# Side-chain replacements in a minibinder for a DUF2493 domain-containing protein

The target is a DUF2493 domain-containing protein.

Target sequence: MKLGIVGSRRRHSFEDGELIKKKILELKPSMIISGGCYLGADKFAEDFARELGIPITIFYPKLREGKKYTQEEIREAMYERNRQIAYESDHLIALVVPDRKGGTENTIGYFKRHGMGEDDLEIL

Starting binder sequence: MVRVRFRGDTYFLDFNDFDDVEVFFIFLRVGQGFRNTPLIATFIPGSYSEDEQDEIRDEIFDYTDHYGFTNVTVRTQEEDEEEEQ

Here is the predicted structure of the unmutated complex.
């Protein structure tokens, strides 16, 4: 089972990390799917995958360093990365914020449209 | 809102829209000179509480550090006006 782990970068406390670690240990995934963000759920996913010896696949936005892009082009690359996470994941854990805004909501939207069951998505 | 001055341009950044914040810092990373170029972020009066400003300041430094900006200043409108005098 491939476990996608996403979340708002504003959820990055020690307690948030412990929630993610607990879910990884409970679900015992064969692979973790992450978005490569340096803070929050993505960082927790990477750190715990390394600690626990679980394979991880990281999807990055397809943007070349130093190349000039419009903001819309950058946003589109980030949304495509989110779609890849959603479509690769068999189960999705999402660490959200109360106002339900941001890129995490975009990934949740792709996951729901992929036709996965309600039990395959956990909002934390 | 936060006003950002960079390479002689002025931008306005809404920290209530998380996607646009990361997109913005990636947008500024053009060429090798971006790392040392002064990036000056100024809080627009009335936009954020003092607690929100503290959190946003941390986020700005987290983003700029991660994306390789080395010359970053974050200040209030009052501080910005004092620096110009």
């Amino acid at each position: 089972m491939k476990l996608g782990i996403v979340g708002s970068r504003r959820r990055h406390s020690f307690e948030d990390g412990e929630l993610i670690k607990k879910k990884i240990l409970e679900l015992k995934p064969s692979m973790i799917i992450s978005g490569g963000c340096y803070l929050g759920a993505d960082k927790f996913a990477e750190d715990f995958a390394r600690e626990l010896g679980i394979p991880i696949t990281i999807f990055y936005p397809k943007l070349r360093e130093g190349k000039k892009y419009t903001q819309e082009e950058i946003r589109e690359a980030m949304y495509e990365r989110n779609r890849q996470i959603a479509y690769e994941s068999d189960h999705l854990i999402a660490l959200v914020v109360p106002d339900r805004k941001g890129g995490t909501e975009n990934t949740i939207g792709y996951f729901k449209r992929h036709g996965m069951g309600e039990d395959d998505l956990e909002i934390l | 809102m936060v006003r950002v001055r960079f390479r002689g341009d002025t931008y306005f950044l809404d920290f209530n829209d998380f996607d646009d914040v990361e997109v913005f810092f990636i947008f500024l990373r053009v060429g090798q000179g971006f790392r040392n170029t002064p990036l000056i972020a100024t809080f627009i009066p009335g936009s954020y509480s003092e607690d929100e400003q503290d959190e946003i300041r941390d986020e700005i430094f987290d983003y700029t550090d991660h994306y390789g900006f080395t010359n970053v200043t974050v200040r209030t409108q009052e501080e910005d006006e004092e620096e110009e005098q």

All structures and binding outcomes described here are computed predictions, and none comes from an experiment.

## The binder's two helices

Trial 1. What does V23E, in the binder's first helix, do to the starting design?

Result: Predicted affinity is about the same. Valine rests against target Q71, I74 and R75. Glutamate adds a hydrogen bond to Q71 and a salt bridge to R75, but the binder shifts, trading contacts elsewhere. The start remains the parent sequence, the best design so far and the basis for the next trial.

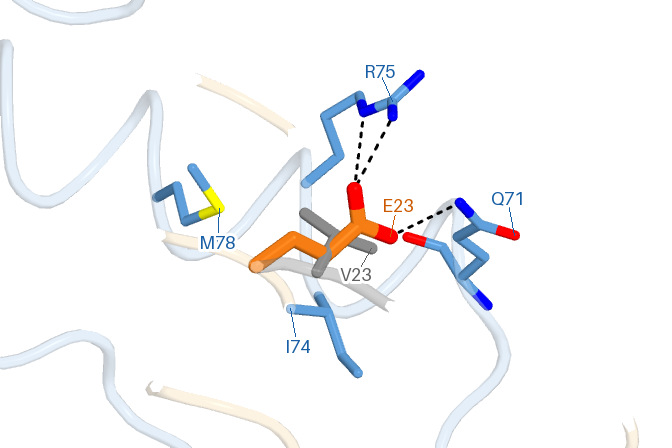
V23E beside target Q71, I74, R75 and M78, with the old side chain gray, the new one orange and target residues blue. The close-ups each come from a single predicted structure, whose polar contacts are dashed; the text follows the consensus of the predictions, so the two can differ.

Trial 2. How does H66Y fare in the second helix?

Result: It is predicted to impair binding. Histidine lies against target Y38, whereas the variant cannot be placed reliably. The larger ring may fit poorly here.

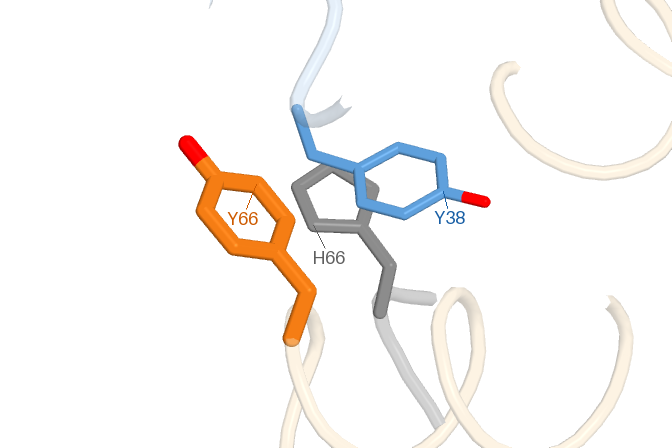
H66Y beside target Y38.

Trial 3. What follows from D20Q in the first helix?

Result: Predicted affinity decreases. Aspartate forms a salt bridge with target R75, which neutral glutamine cannot reproduce. That may explain why no dependable complex emerges.

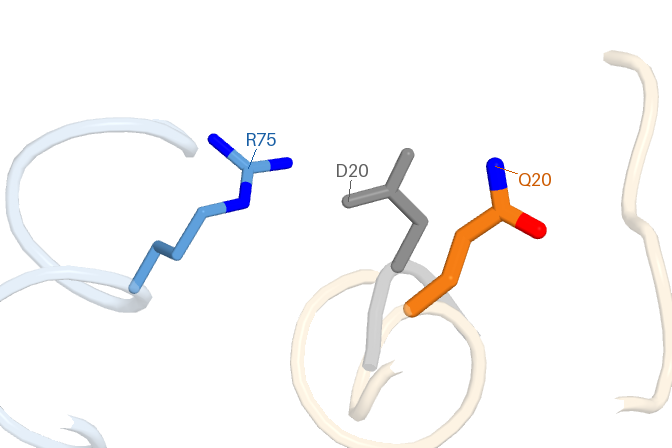
D20Q with target R75.

Trial 4. What about F18E, at the start of that helix?

Result: Predicted affinity increases, and F18E enters the parent sequence. Phenylalanine leans on target R10 and G102. Glutamate instead forms a salt bridge with R10 and hydrogen bonds to target S8 and the R9 backbone, suggesting that this basic loop suits an acid. The binder also shifts, bringing its R7 against target G66 and K68.

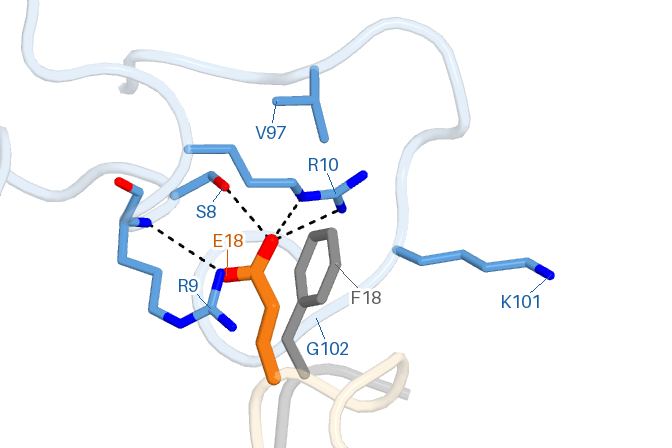
F18E among target S8, R9, R10 and G102.

Trial 5. How does F27N, farther along the helix, compare?

Result: It is expected to reduce affinity sharply. The parent's ring touches target I74, while the variant has no convincing placement. Small, polar asparagine probably cannot supply that hydrophobic contact.

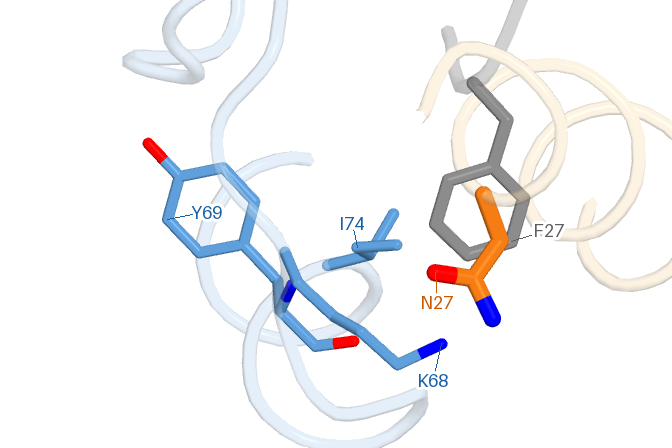
F27N near target K68, Y69 and I74.

Trial 6. What happens with V23N and E59Q, one in each helix?

Result: Predicted affinity decreases greatly. In the parent, binder V23 meets target I74 and binder E59 pairs with target R9. The variant's position is uncertain, and either replacement, or both, could be responsible.

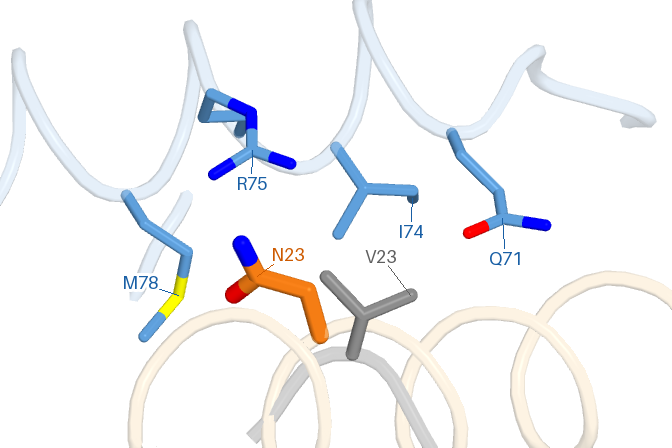
V23N near target Q71, I74, R75 and M78.

## Loops, strand and neighboring helical sites

Trial 7. What comes of combining R7Y, in a loop, with E59Y in the second helix?

Result: The pair is predicted to impair binding. Binder Y7 keeps arginine's contacts with target K68 but loses its hydrogen bond to the target G66 backbone. Binder Y59 touches target L39, giving up the salt bridge to target R9. Losing that charge pair is a plausible cause, though it is not tested alone.

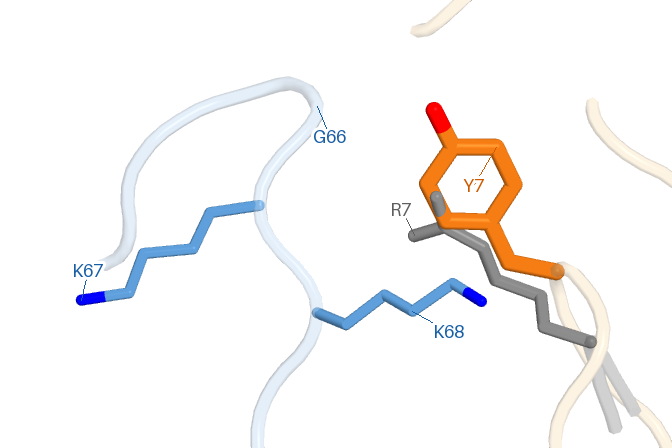
R7Y beside target G66, K67 and K68.

Trial 8. Does F12I, in the second strand, make a difference?

Result: Predicted affinity is essentially unchanged, so the parent sequence stays. Both residues only graze target Q71, which suggests that this side chain contributes little to the interface.

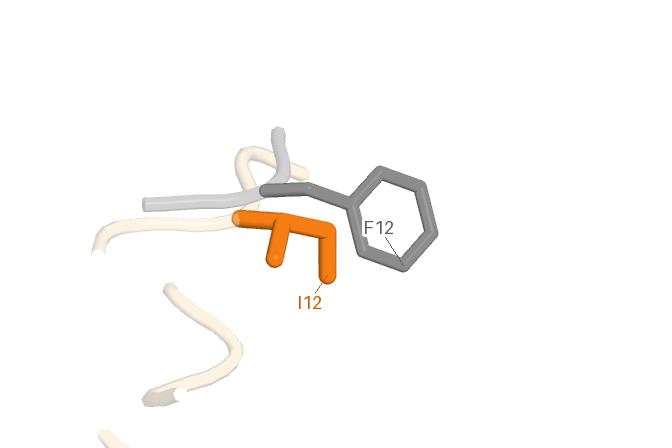
F12I, with no target residue near enough to show.

Trial 9. What is the effect of E22D in the first helix?

Result: It is predicted to impair binding severely. Glutamate lies against target M78 and forms a salt bridge with target R81, while the variant yields no reliable complex. Aspartate has the same charge but is one carbon shorter, so reach probably matters.

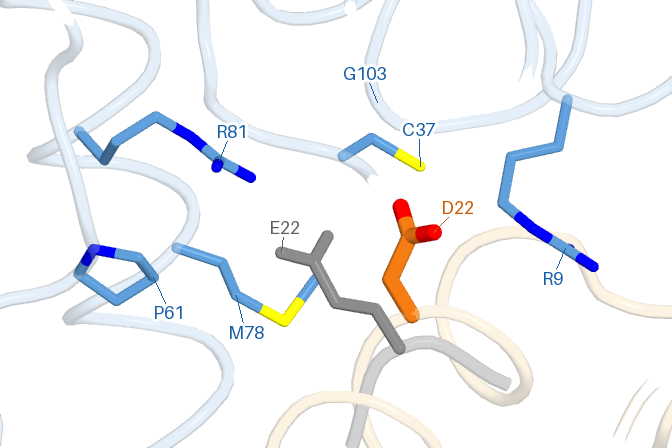
E22D near target R9, C37, M78 and R81.

Trial 10. How does the loop replacement R7N perform?

Result: Expected affinity holds steady, and the replacement is not kept. Arginine hydrogen bonds to target G66 and K68, whereas asparagine merely brushes K68. Those bonds may be dispensable, or offset by new contacts from the binder's first helix.

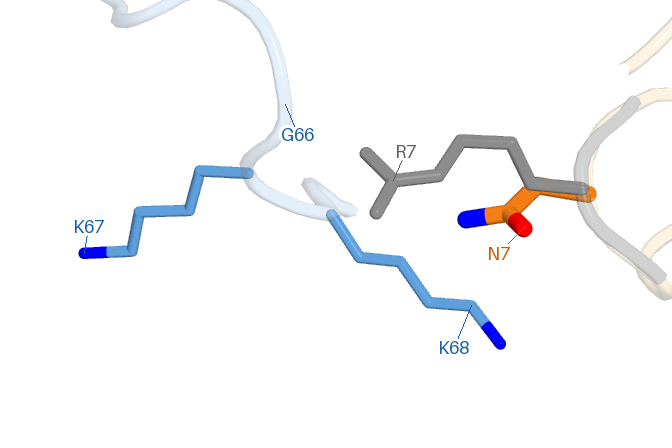
R7N alongside target G66, K67 and K68.

## Around the start of the first helix

Trial 11. What do E18Y and D19Y do together?

Result: Predicted affinity decreases. Binder Y18 rests on target R10 without glutamate's salt bridge or hydrogen bonds. Binder Y19 lies against target M78, Y79, G102 and G103 and hydrogen bonds to N82, but loses aspartate's salt bridge to target R75. The binder shifts, and the aromatic contacts apparently fail to make up for the two acids.

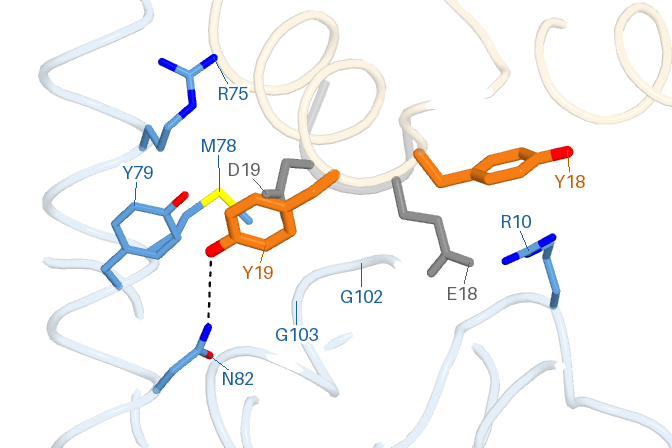
E18Y and D19Y among target R10, R75, M78, Y79 and N82.

Trial 12. And D17T, in the loop just before the helix?

Result: A large decrease in affinity is predicted. Aspartate pairs with target R75, and the threonine variant has no well-defined placement. Negative charge near this arginine appears important.

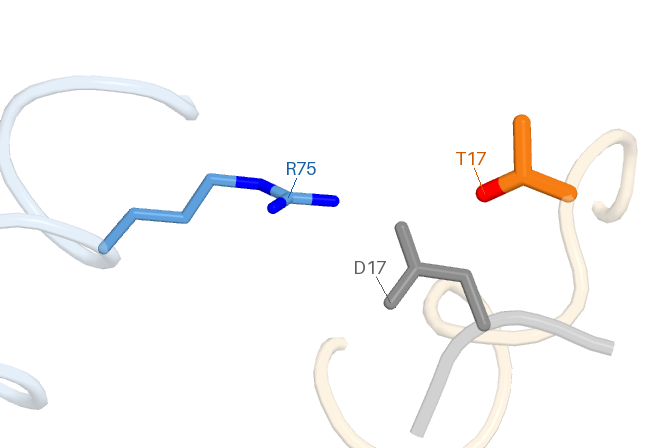
D17T near target R75, with the variant superimposed on the parent's pose.

Trial 13. What does V21M bring to the helix?

Result: Predicted affinity scarcely moves, and the parent keeps its valine. Both side chains touch target R9, so methionine's extra length seems to offer little.

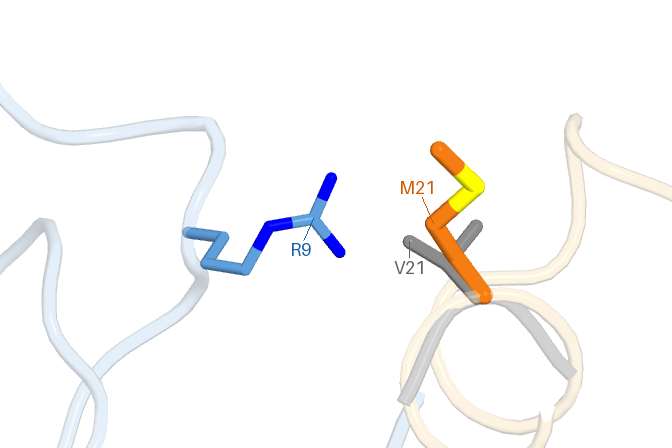
V21M next to target R9.

Trial 14. How does the binder respond to D19I?

Result: The replacement is expected to reduce affinity. Isoleucine still touches target R75, M78 and Y79, but cannot form aspartate's salt bridge to R75 or hydrogen bond to Y79. Filling this space seems less useful than matching its polar groups.

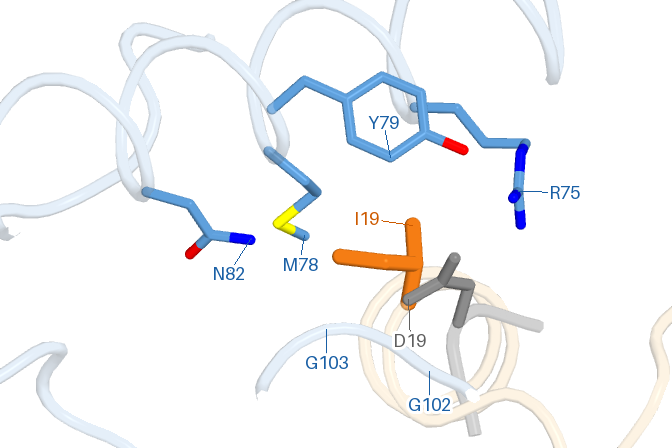
D19I among target R75, M78, Y79 and G103.

## Facing target Q71 and the loops around R9 and Y38

Trial 15. What does L13F do in the second strand?

Result: It is predicted to improve binding and joins the parent sequence. Both residues contact target Q71, and the backbone of binder F12 now hydrogen bonds to that glutamine. The ring may seat the strand more favorably.

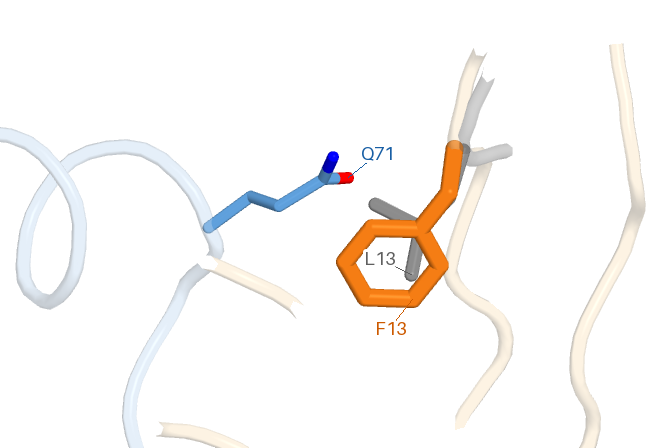
L13F beside target Q71.

Trial 16. How do F25E in the first helix and Y63M in the second fare together?

Result: They are expected to enhance affinity, and both are carried forward. Binder F25 lies against target R9, C37, Y38 and L39. Glutamate still touches C37 and Y38, and forms a salt bridge to R9 and a hydrogen bond to the Y38 backbone. Binder M63 settles against target Y38, which the old tyrosine only skims. This trial cannot divide the credit.

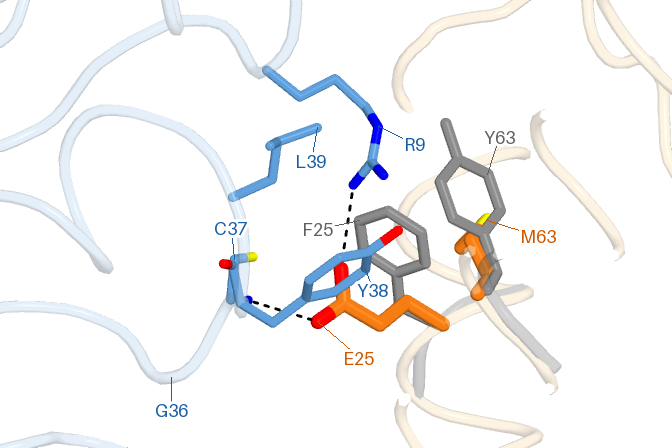
F25E and Y63M near target R9, C37, Y38 and L39.

Trial 17. What happens when E25A follows?

Result: Predicted affinity stays about level, and the parent retains E25. Alanine makes no lasting target contact, so glutamate's bonds to target R9 and Y38 appear unnecessary. The previous gain might instead come from removing phenylalanine or from Y63M; the contacts do not settle this.

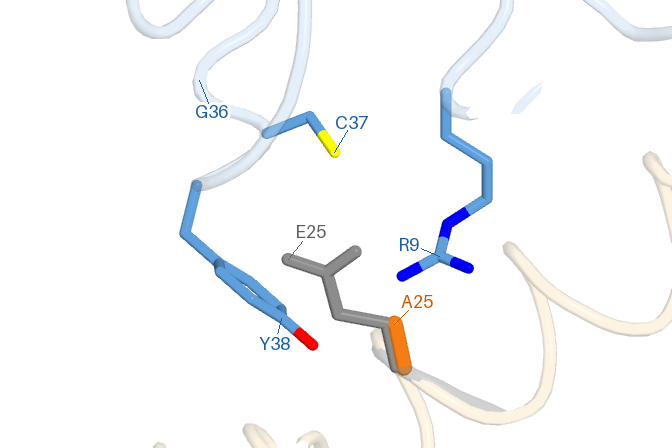
E25A near target R9, G36, C37 and Y38.

Trial 18. What is the effect of E18K, back at the start of the first helix?

Result: Predicted affinity decreases. Lysine gives up glutamate's contacts with target S8, R9 and R10 and meets target V97 and R100 instead. Binder D17 and D19 also lose their salt bridges to target R75. Repulsion between lysine and the arginine-bearing loop is a likely cause.

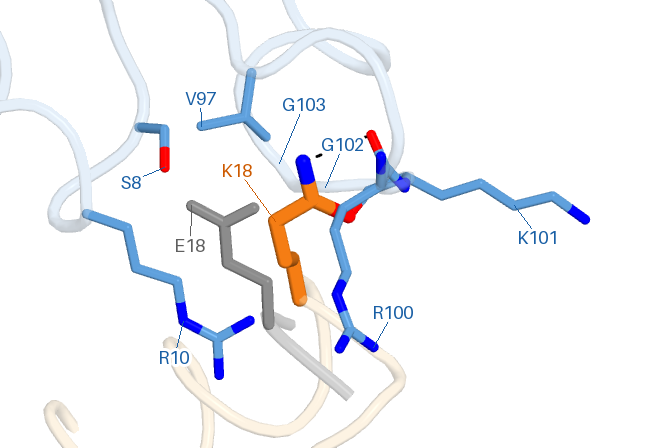
E18K among target S8, R10, V97 and R100.

## The interface as a whole

The best design carries L13F, F18E, F25E and Y63M, and its predicted binding is far better than that of the start.

Final binder sequence: MVRVRFRGDTYFFDFNDEDDVEVFEIFLRVGQGFRNTPLIATFIPGSYSEDEQDEIRDEIFDMTDHYGFTNVTVRTQEEDEEEEQ

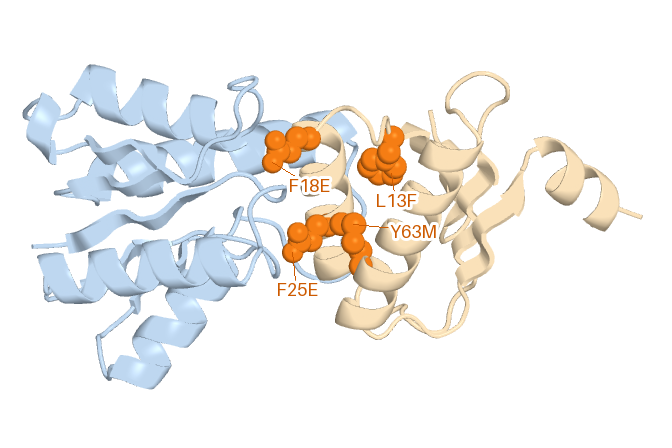
The final complex, with the target pale blue, the binder pale orange and side chains that differ from the start as orange spheres.

The predictions favor an acidic patch around the start of the binder's first helix, matched to the target's arginines. Binder D17, D19 and D20 gather around target R75, binder E18 engages the target's S8–R10 loop, and binder E22 has the length to reach target R81. Binder E59, opposite target R9, also seems worth keeping, although it is only replaced alongside other residues.

They also favor hydrophobic support, with binder F27 against target I74 and binder F13 beside target Q71. Near target Y38, they prefer histidine to tyrosine at binder position 66, and M63 combined with either glutamate or alanine at position 25. Binder positions 7, 12, 21 and 23 each tolerate the single replacement tried there. The changes to avoid, on these predictions, are neutralizing or reversing the acidic patch, shortening E22, and putting a small polar residue in place of F27.